The starting design is an 88-residue helical minibinder that rests its third and fourth helices against a DNA-binding MarR family transcriptional regulator. All structures and binding effects described here are computed, not measured in a laboratory.

Target sequence: MDEAERRLRDLERELTLLSRHFVASRGPRIGQSLERSAYVLLTRLEDGGPLTLKELAHTFHVDVSTINRQVSPMLRNGLVERIPDPDGGMARKYRPTASGLERLKADREISLEGTTRLIEATGWADGTADRFVALLVELNAGIEQLEGLNGTRGR

Starting binder: SEEEDKAKRQGLKEVLVDFIIEHADGKDVTADEIMEALDEADDEDVSLEESLAKIALAALDFMEKHGFSPLDALLLVQRVQNFVIFNN

Computed backbone of the complex, before any changes:
Amino acid sequence: MDEAERRLRDLERELTLLSRHFVASRGPRIGQSLERSAYVLLTRLEDGGPLTLKELAHTFHVDVSTINRQVSPMLRNGLVERIPDPDGGMARKYRPTASGLERLKADREISLEGTTRLIEATGWADGTADRFVALLVELNAGIEQLEGLNGTRGR
Amino acid sequence: SEEEDKAKRQGLKEVLVDFIIEHADGKDVTADEIMEALDEADDEDVSLEESLAKIALAALDFMEKHGFSPLDALLLVQRVQNFVIFNN
């Protein structure tokens, strides 16, 4: 077995193992104030700008009614706001409010403590985490190309 | 409630059956075969969270047995996580 084939087999094995770890994920987030769905929705709206309910549903591969059930309390609690579509579309878009972003920032700090513990558990030498992040960015981009998420699907 | 939990377990099974069929790429698998495997993994004697994890692992096992790629496995994980996050 040559080196290239071994490398692909090792990658296949590790991706499979990673998938199994992710589905075996654990319980509640201690100290965070936002519901999990609110954290995820605010993060997407912060990173990608305002989106409609339909665009959010497409992003997360769930139906629009499911997104609406999660966004409605966020609107009532002042975490997001509806705005007219700046491109002239008929559907309203949602964006975070200042209050929503403040809550997200606080919860993100707690989430980063968990990421820190994960990195510490690896025992990585200095600089390894930065290289790993760079490789993950490239891998995510490759996955998006294979799924056809290039520009139109991920809005 | 037990009725809500049952609906969530069924909802996840349906999402995973649809996902596996969508990614079957000519493989000889049927929705009934997939659902049977997921129903077998469904365990009402554990927490909802644990039961959903068992259903997801059964989907991963099914895909591995039928030659689906590790990319399919990663995409399935995304669907499971989004389902769990947005259907509380």

Binder helix 3 covers target Arg20 and Val23. Helix 4 runs from target Glu12 and Leu15 to a largely hydrophobic patch around target Val40, Leu41 and Phe60. Each mutant is compared with its parent, the best design so far, and all substitutions are in the binder.

## Positions 73, 79 and 85

What does Ala73→Gln/Arg79→Leu/Ile85→Gln do? Ala73 grazes target Ser19, Arg79 hydrogen-bonds to target His61, and Ile85 lies against target Arg36, Ser37 and Val40.

Result: The mutant comes out far behind in the prediction. It has no reliably modelled placement on the target, so contacts cannot show which substitution is responsible.

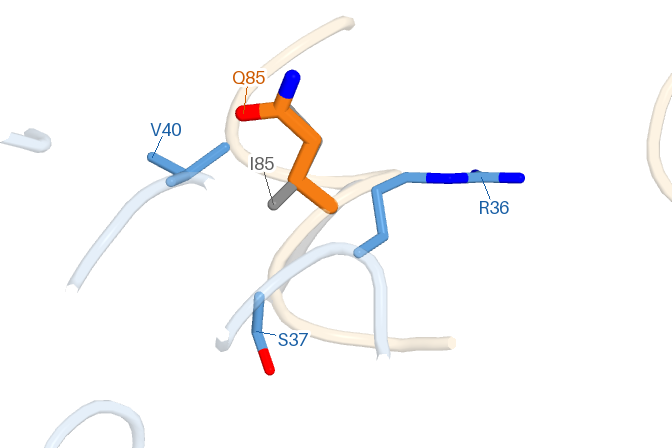
Ile85→Gln beside target Arg36, Ser37 and Val40, with the old side chain gray, the new one orange and target residues blue. Only one of the repeated predictions is pictured each time, with dashes for its possible hydrogen bonds; the text goes by what most predictions agree on, which may be fewer bonds.

## Position 70

Pro70 begins helix 4, against target Glu12 and Leu15. How does Pro70→Ala fare?

Result: It is predicted to improve binding and becomes the parent. Ala70 keeps both neighbors and adds a backbone hydrogen bond to target Glu12. Alanine has the backbone NH that proline lacks, which probably explains the gain.

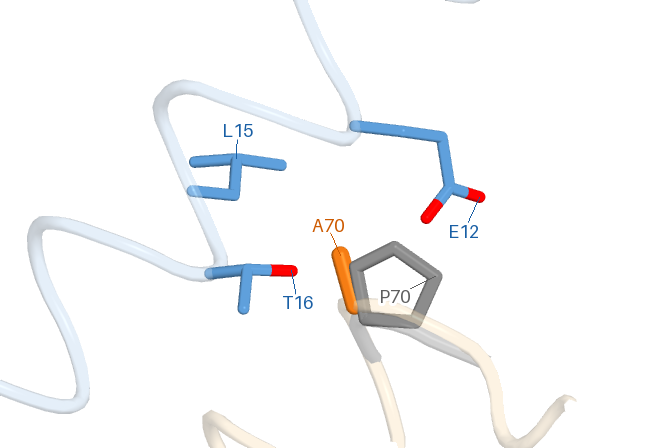
Pro70→Ala with target Glu12, Leu15 and Thr16.

## Phenylalanine at 64

Glu64 forms a salt bridge with target Arg20. What follows from Glu64→Phe?

Result: The mutant is inferior by the score. Phe64 gives up the bridge and leans on target Thr16, perhaps too small and polar a partner for a large hydrophobic ring.

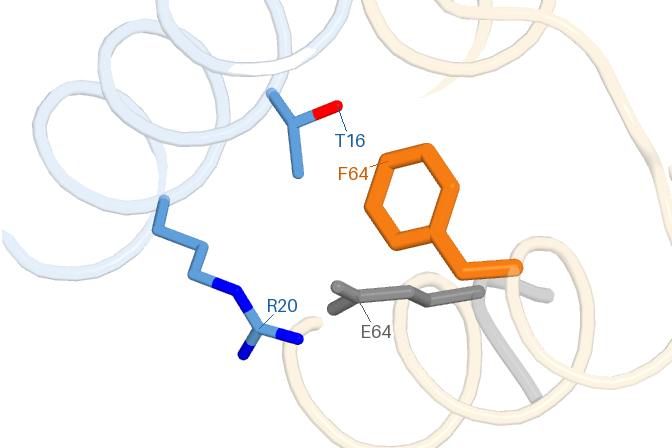
Glu64→Phe with target Thr16 and Arg20.

## Positions 6, 70 and 86

What about Lys6→Glu/Ala70→Pro/Phe86→Leu? Lys6 has no lasting target contact, Ala70 hydrogen-bonds to target Glu12, and Phe86 nestles into the hydrophobic patch.

Result: The combination is expected to reduce affinity sharply. Pro70 loses the hydrogen bond, and Leu86 no longer reaches target Val40 or Ile67. Proline already trails alanine at 70, and the smaller side chain at 86 may add to the cost.

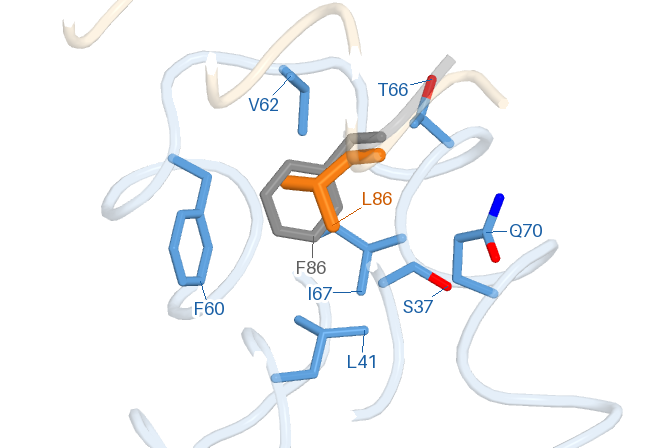
Phe86→Leu among target Ser37, Leu41, Phe60, Val62 and Ile67.

## Position 77

Val77 touches target Ser19, Phe22 and Val23. What happens with Val77→Ala?

Result: This mutant comes out ahead in the prediction and is carried forward. Ala77 lets go of target Val23, while the backbones of binder Ala73 and Leu74 gain hydrogen bonds to target Ser19. A smaller side chain seems to let the helices settle closer.

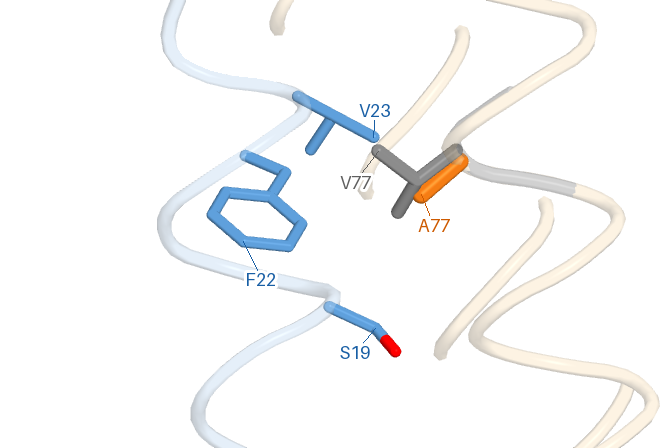
Val77→Ala facing target Ser19, Phe22 and Val23.

## Position 53

Ala53 sits in helix 3 against target Ala24. Does Ala53→Pro matter?

Result: Predicted binding is about the same, and the parent stays. Pro53 only brushes target Val23 and Ala24. Proline usually strains a helix, and the contacts do not explain the tolerance here.

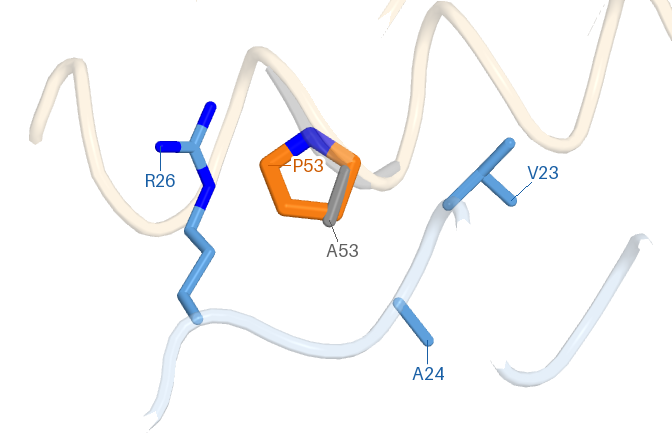
Ala53→Pro near target Val23, Ala24 and Arg26.

## Positions 49, 81 and 86

How does Glu49→Leu/Gln81→Met/Phe86→Arg compare? Glu49 hydrogen-bonds to the backbone of target Arg26, Gln81 skims target Phe22, and Phe86 occupies the hydrophobic patch.

Result: It is far inferior by the score, with no dependable binding geometry. Placing arginine's charge in a hydrophobic patch is a plausible cause, although that substitution is not tested alone.

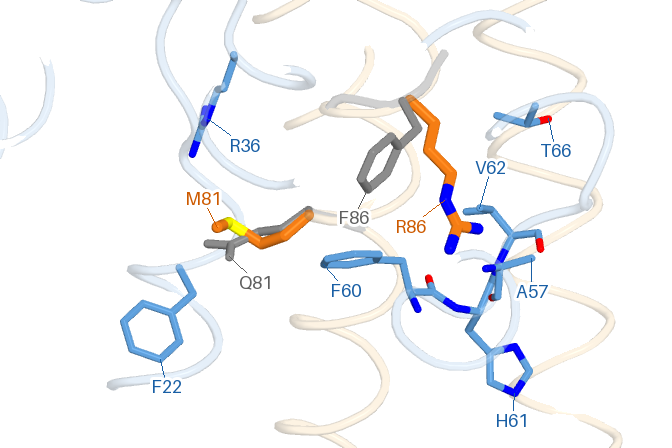
Phe86→Arg and Gln81→Met, overlaid on the parent's pose, near target Phe22, Arg36, Phe60 and Val62.

## Histidine at 64

Glu64 still pairs with target Arg20. What does Glu64→His change?

Result: The prediction is level with the parent, which is kept. His64 makes no persistent target contact, so the salt bridge looks dispensable. The earlier penalty probably reflects phenylalanine itself.

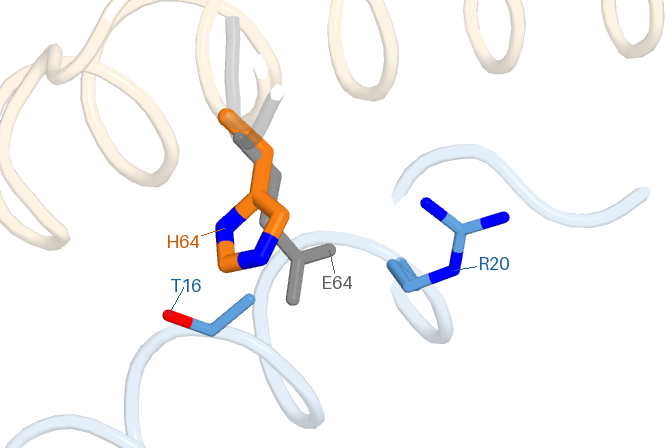
Glu64→His with target Thr16 and Arg20.

## Glutamate at 74

Leu74 rests on target Leu15, and its backbone hydrogen-bonds to target Ser19. What is the effect of Leu74→Glu?

Result: It is predicted to impair binding. Glu74 adds a side-chain hydrogen bond to target Ser19 but loses the leucine contact. That bond is unlikely to repay the cost of partly burying a charge.

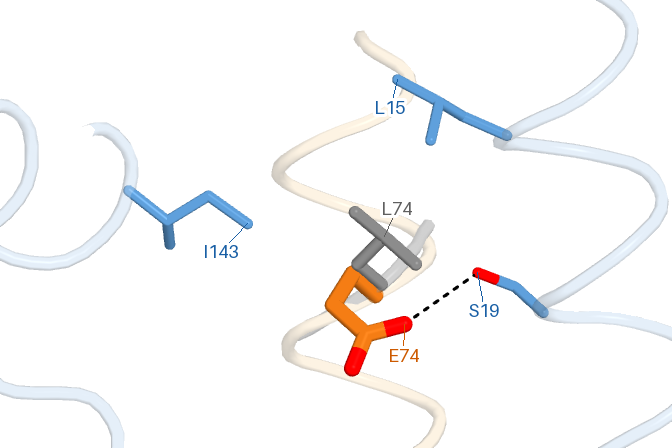
Leu74→Glu among target Leu15, Ser19 and Ile143.

## Positions 56, 73 and 87

What comes of Ala56→Gly/Ala73→Lys/Asn87→His? Ala56 contacts target Val23, the Ala73 backbone bonds to target Ser19, and Asn87 lightly touches target Thr66 and Arg69.

Result: The mutant is superior by the score, and all three substitutions pass into the parent. Lys73 lies along target Thr16 and hydrogen-bonds to it, His87 meets target Thr66, and Gly56 has little contact with target Val23. The new contacts may outweigh those lost, but the credit cannot be divided.

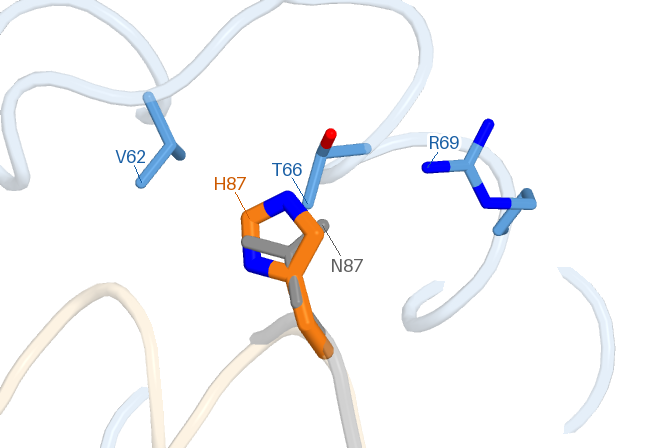
Asn87→His near target Val62, Thr66 and Arg69.

## Valine at 74

Leu74 now touches target Phe22 and keeps its backbone bond to target Ser19. How does Leu74→Val do?

Result: Expected affinity hardly moves, so leucine stays. Val74 retains the bond and contacts target Leu15. Taken with the glutamate mutant, this suggests that being hydrophobic matters more here than exact size.

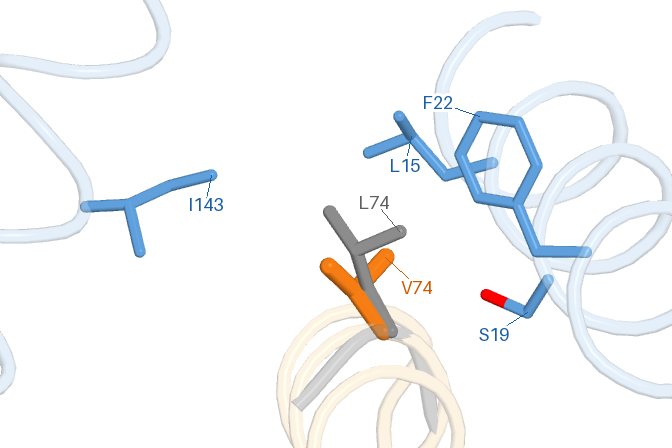
Leu74→Val among target Leu15, Ser19, Phe22 and Ile143.

## Asparagine at 85

Ile85 spans target Arg36, Ser37 and Val40. Where does Ile85→Asn land?

Result: It roughly ties in the prediction and is not adopted. Asn85 stays against target Arg36 and forms a backbone-to-backbone hydrogen bond with target Ser37, which may offset the lost hydrophobic contact.

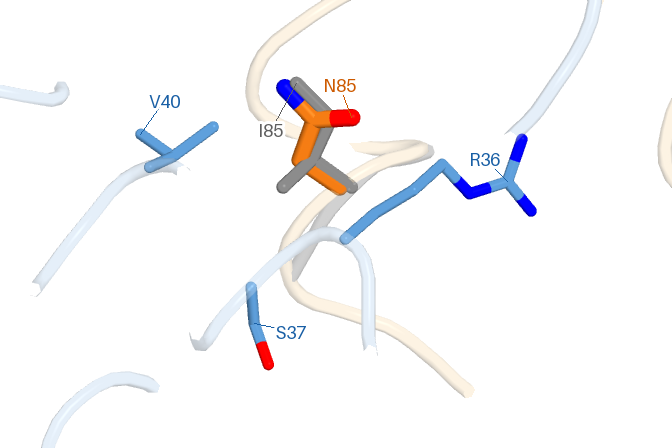
Ile85→Asn beside target Arg36, Ser37 and Val40.

## Position 56

Gly56 only just reaches target Val23. What does Gly56→Val bring?

Result: It is predicted to impair binding severely. Val56 contacts target Val23, but binder Val80 loses that contact and binder Leu74 loses its backbone bond to target Ser19. The branched side chain may wedge the surfaces apart.

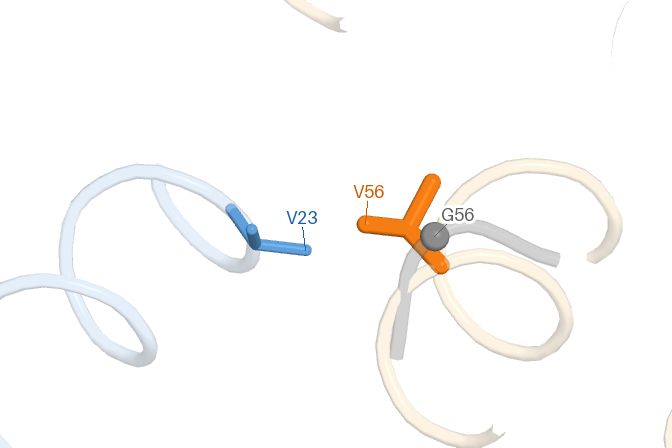
Gly56→Val opposite target Val23.

## Positions 53, 73 and 87

How does Ala53→Glu/Lys73→Gln/His87→Asn perform? Ala53 grazes target Val23, Ala24 and Arg26, Lys73 hydrogen-bonds to target Thr16, and His87 rests on target Thr66.

Result: It comes out behind in the prediction, even though Glu53 gains a salt bridge to target Arg26 and Asn87 bonds to target Arg69. Gln73 lacks the bond to target Thr16, and binder Ala70 loses its bond to target Glu12. Either loss could contribute.

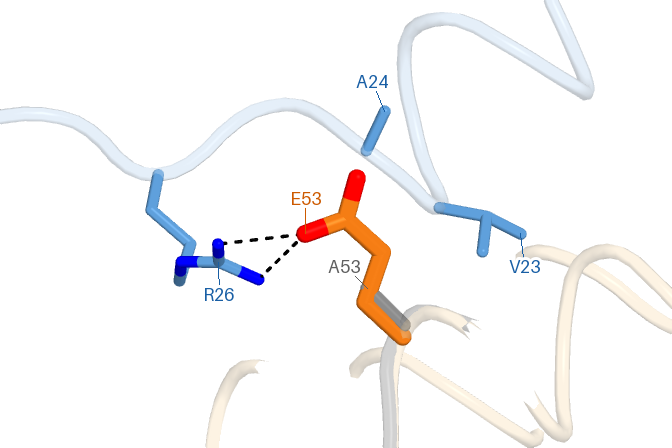
Ala53→Glu near target Val23, Ala24 and Arg26.

## Positions 69, 71 and 77

What happens with Ser69→Asn/Leu71→Arg/Ala77→Leu? Ser69 skims target Glu12, Leu71 lies on target Ile143 and Leu146, and Ala77 meets target Ser19.

Result: The trio is expected to reduce affinity greatly. Arg71 loses target Ile143, and binder Leu60 comes away from target Ser19, Arg20 and Val23. Crowding by Leu77 would fit alanine's advantage over valine there, though the charge at 71 may also hurt.

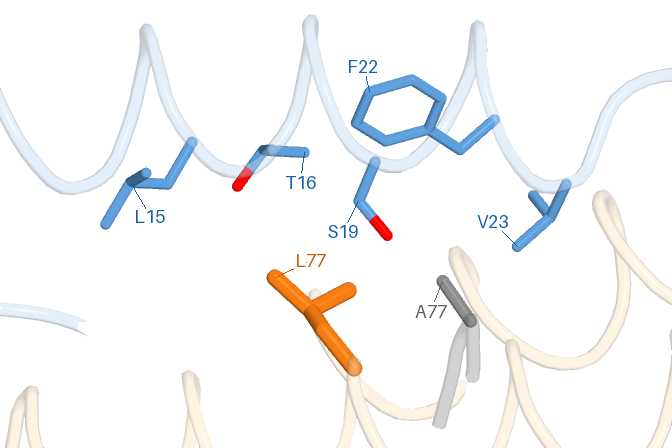
Ala77→Leu facing target Leu15, Thr16, Ser19, Phe22 and Val23.

## Leucine at 85

Ile85 contacts target Arg36, Ser37 and Val40. Does the isomer swap Ile85→Leu make a difference?

Result: The mutant is inferior by the score. Leu85 touches the same residues, so the contacts leave unexplained why leucine costs something when asparagine does not.

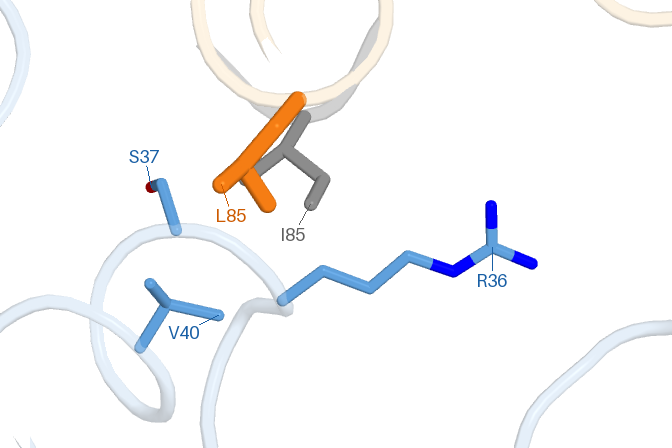
Ile85→Leu beside target Arg36, Ser37 and Val40.

## Position 82

Asn82 sits against target Phe60 and hydrogen-bonds to its backbone. What does Asn82→Leu do?

Result: Predicted binding is essentially unchanged, and asparagine remains. Leu82 keeps the contact without the bond, perhaps compensating with its hydrophobic surface.

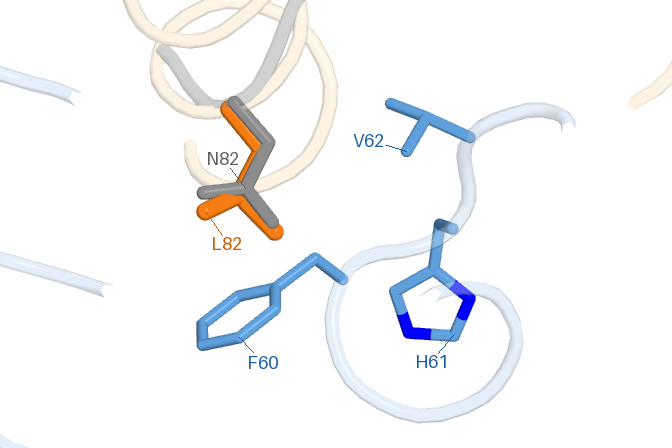
Asn82→Leu with target Phe60, His61 and Val62.

## Position 80

Val80 touches target Val23. How does Val80→Tyr compare?

Result: The two are about even by the score, so the parent stands. Tyr80 also touches target Val23, suggesting room for a ring, although binder Arg79 loses its hydrogen bond to target His61.

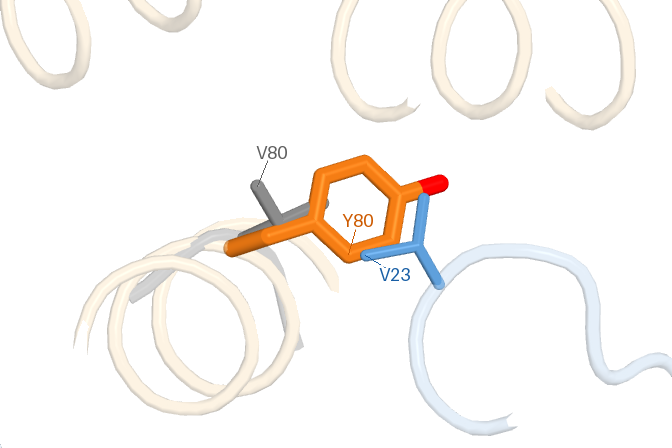
Val80→Tyr next to target Val23.

## The design and its target

The best design carries Ala56→Gly/Pro70→Ala/Ala73→Lys/Val77→Ala/Asn87→His. It comes out far ahead of the start in the prediction, with a confidently modelled interface.

Final binder: SEEEDKAKRQGLKEVLVDFIIEHADGKDVTADEIMEALDEADDEDVSLEESLAKIGLAALDFMEKHGFSALDKLLLAQRVQNFVIFHN

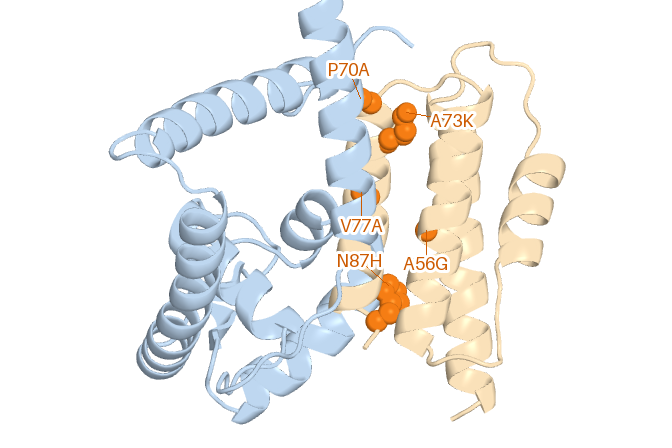
The final complex, with the target pale blue, the binder pale orange and side chains that differ from the start as orange spheres.

The predictions favor a binder whose helix 4 lies close along the target helix running from Glu12 to Val23. The clearest evidence supports alanine over proline at binder position 70 and over valine at 77. Glycine at 56, lysine at 73 and histidine at 87 are favored as a group.

Hydrophobic side chains carry much of the remaining modelled interface: binder Leu57 and Leu60 over target Arg20 and Val23, binder Leu71 on target Ile143 and Leu146, and binder Phe86 in the patch around target Phe60. Binder position 74 suits leucine or valine, and 85 suits isoleucine or asparagine. Positions 64, 80 and 82 allow some latitude.

The predictions argue against valine at 56, phenylalanine at 64, glutamate at 74 and leucine at 85. Less firmly, because the evidence comes from combined substitutions, they also discourage placing leucine at 77, adding a charge at 71 or replacing the aromatic ring at 86.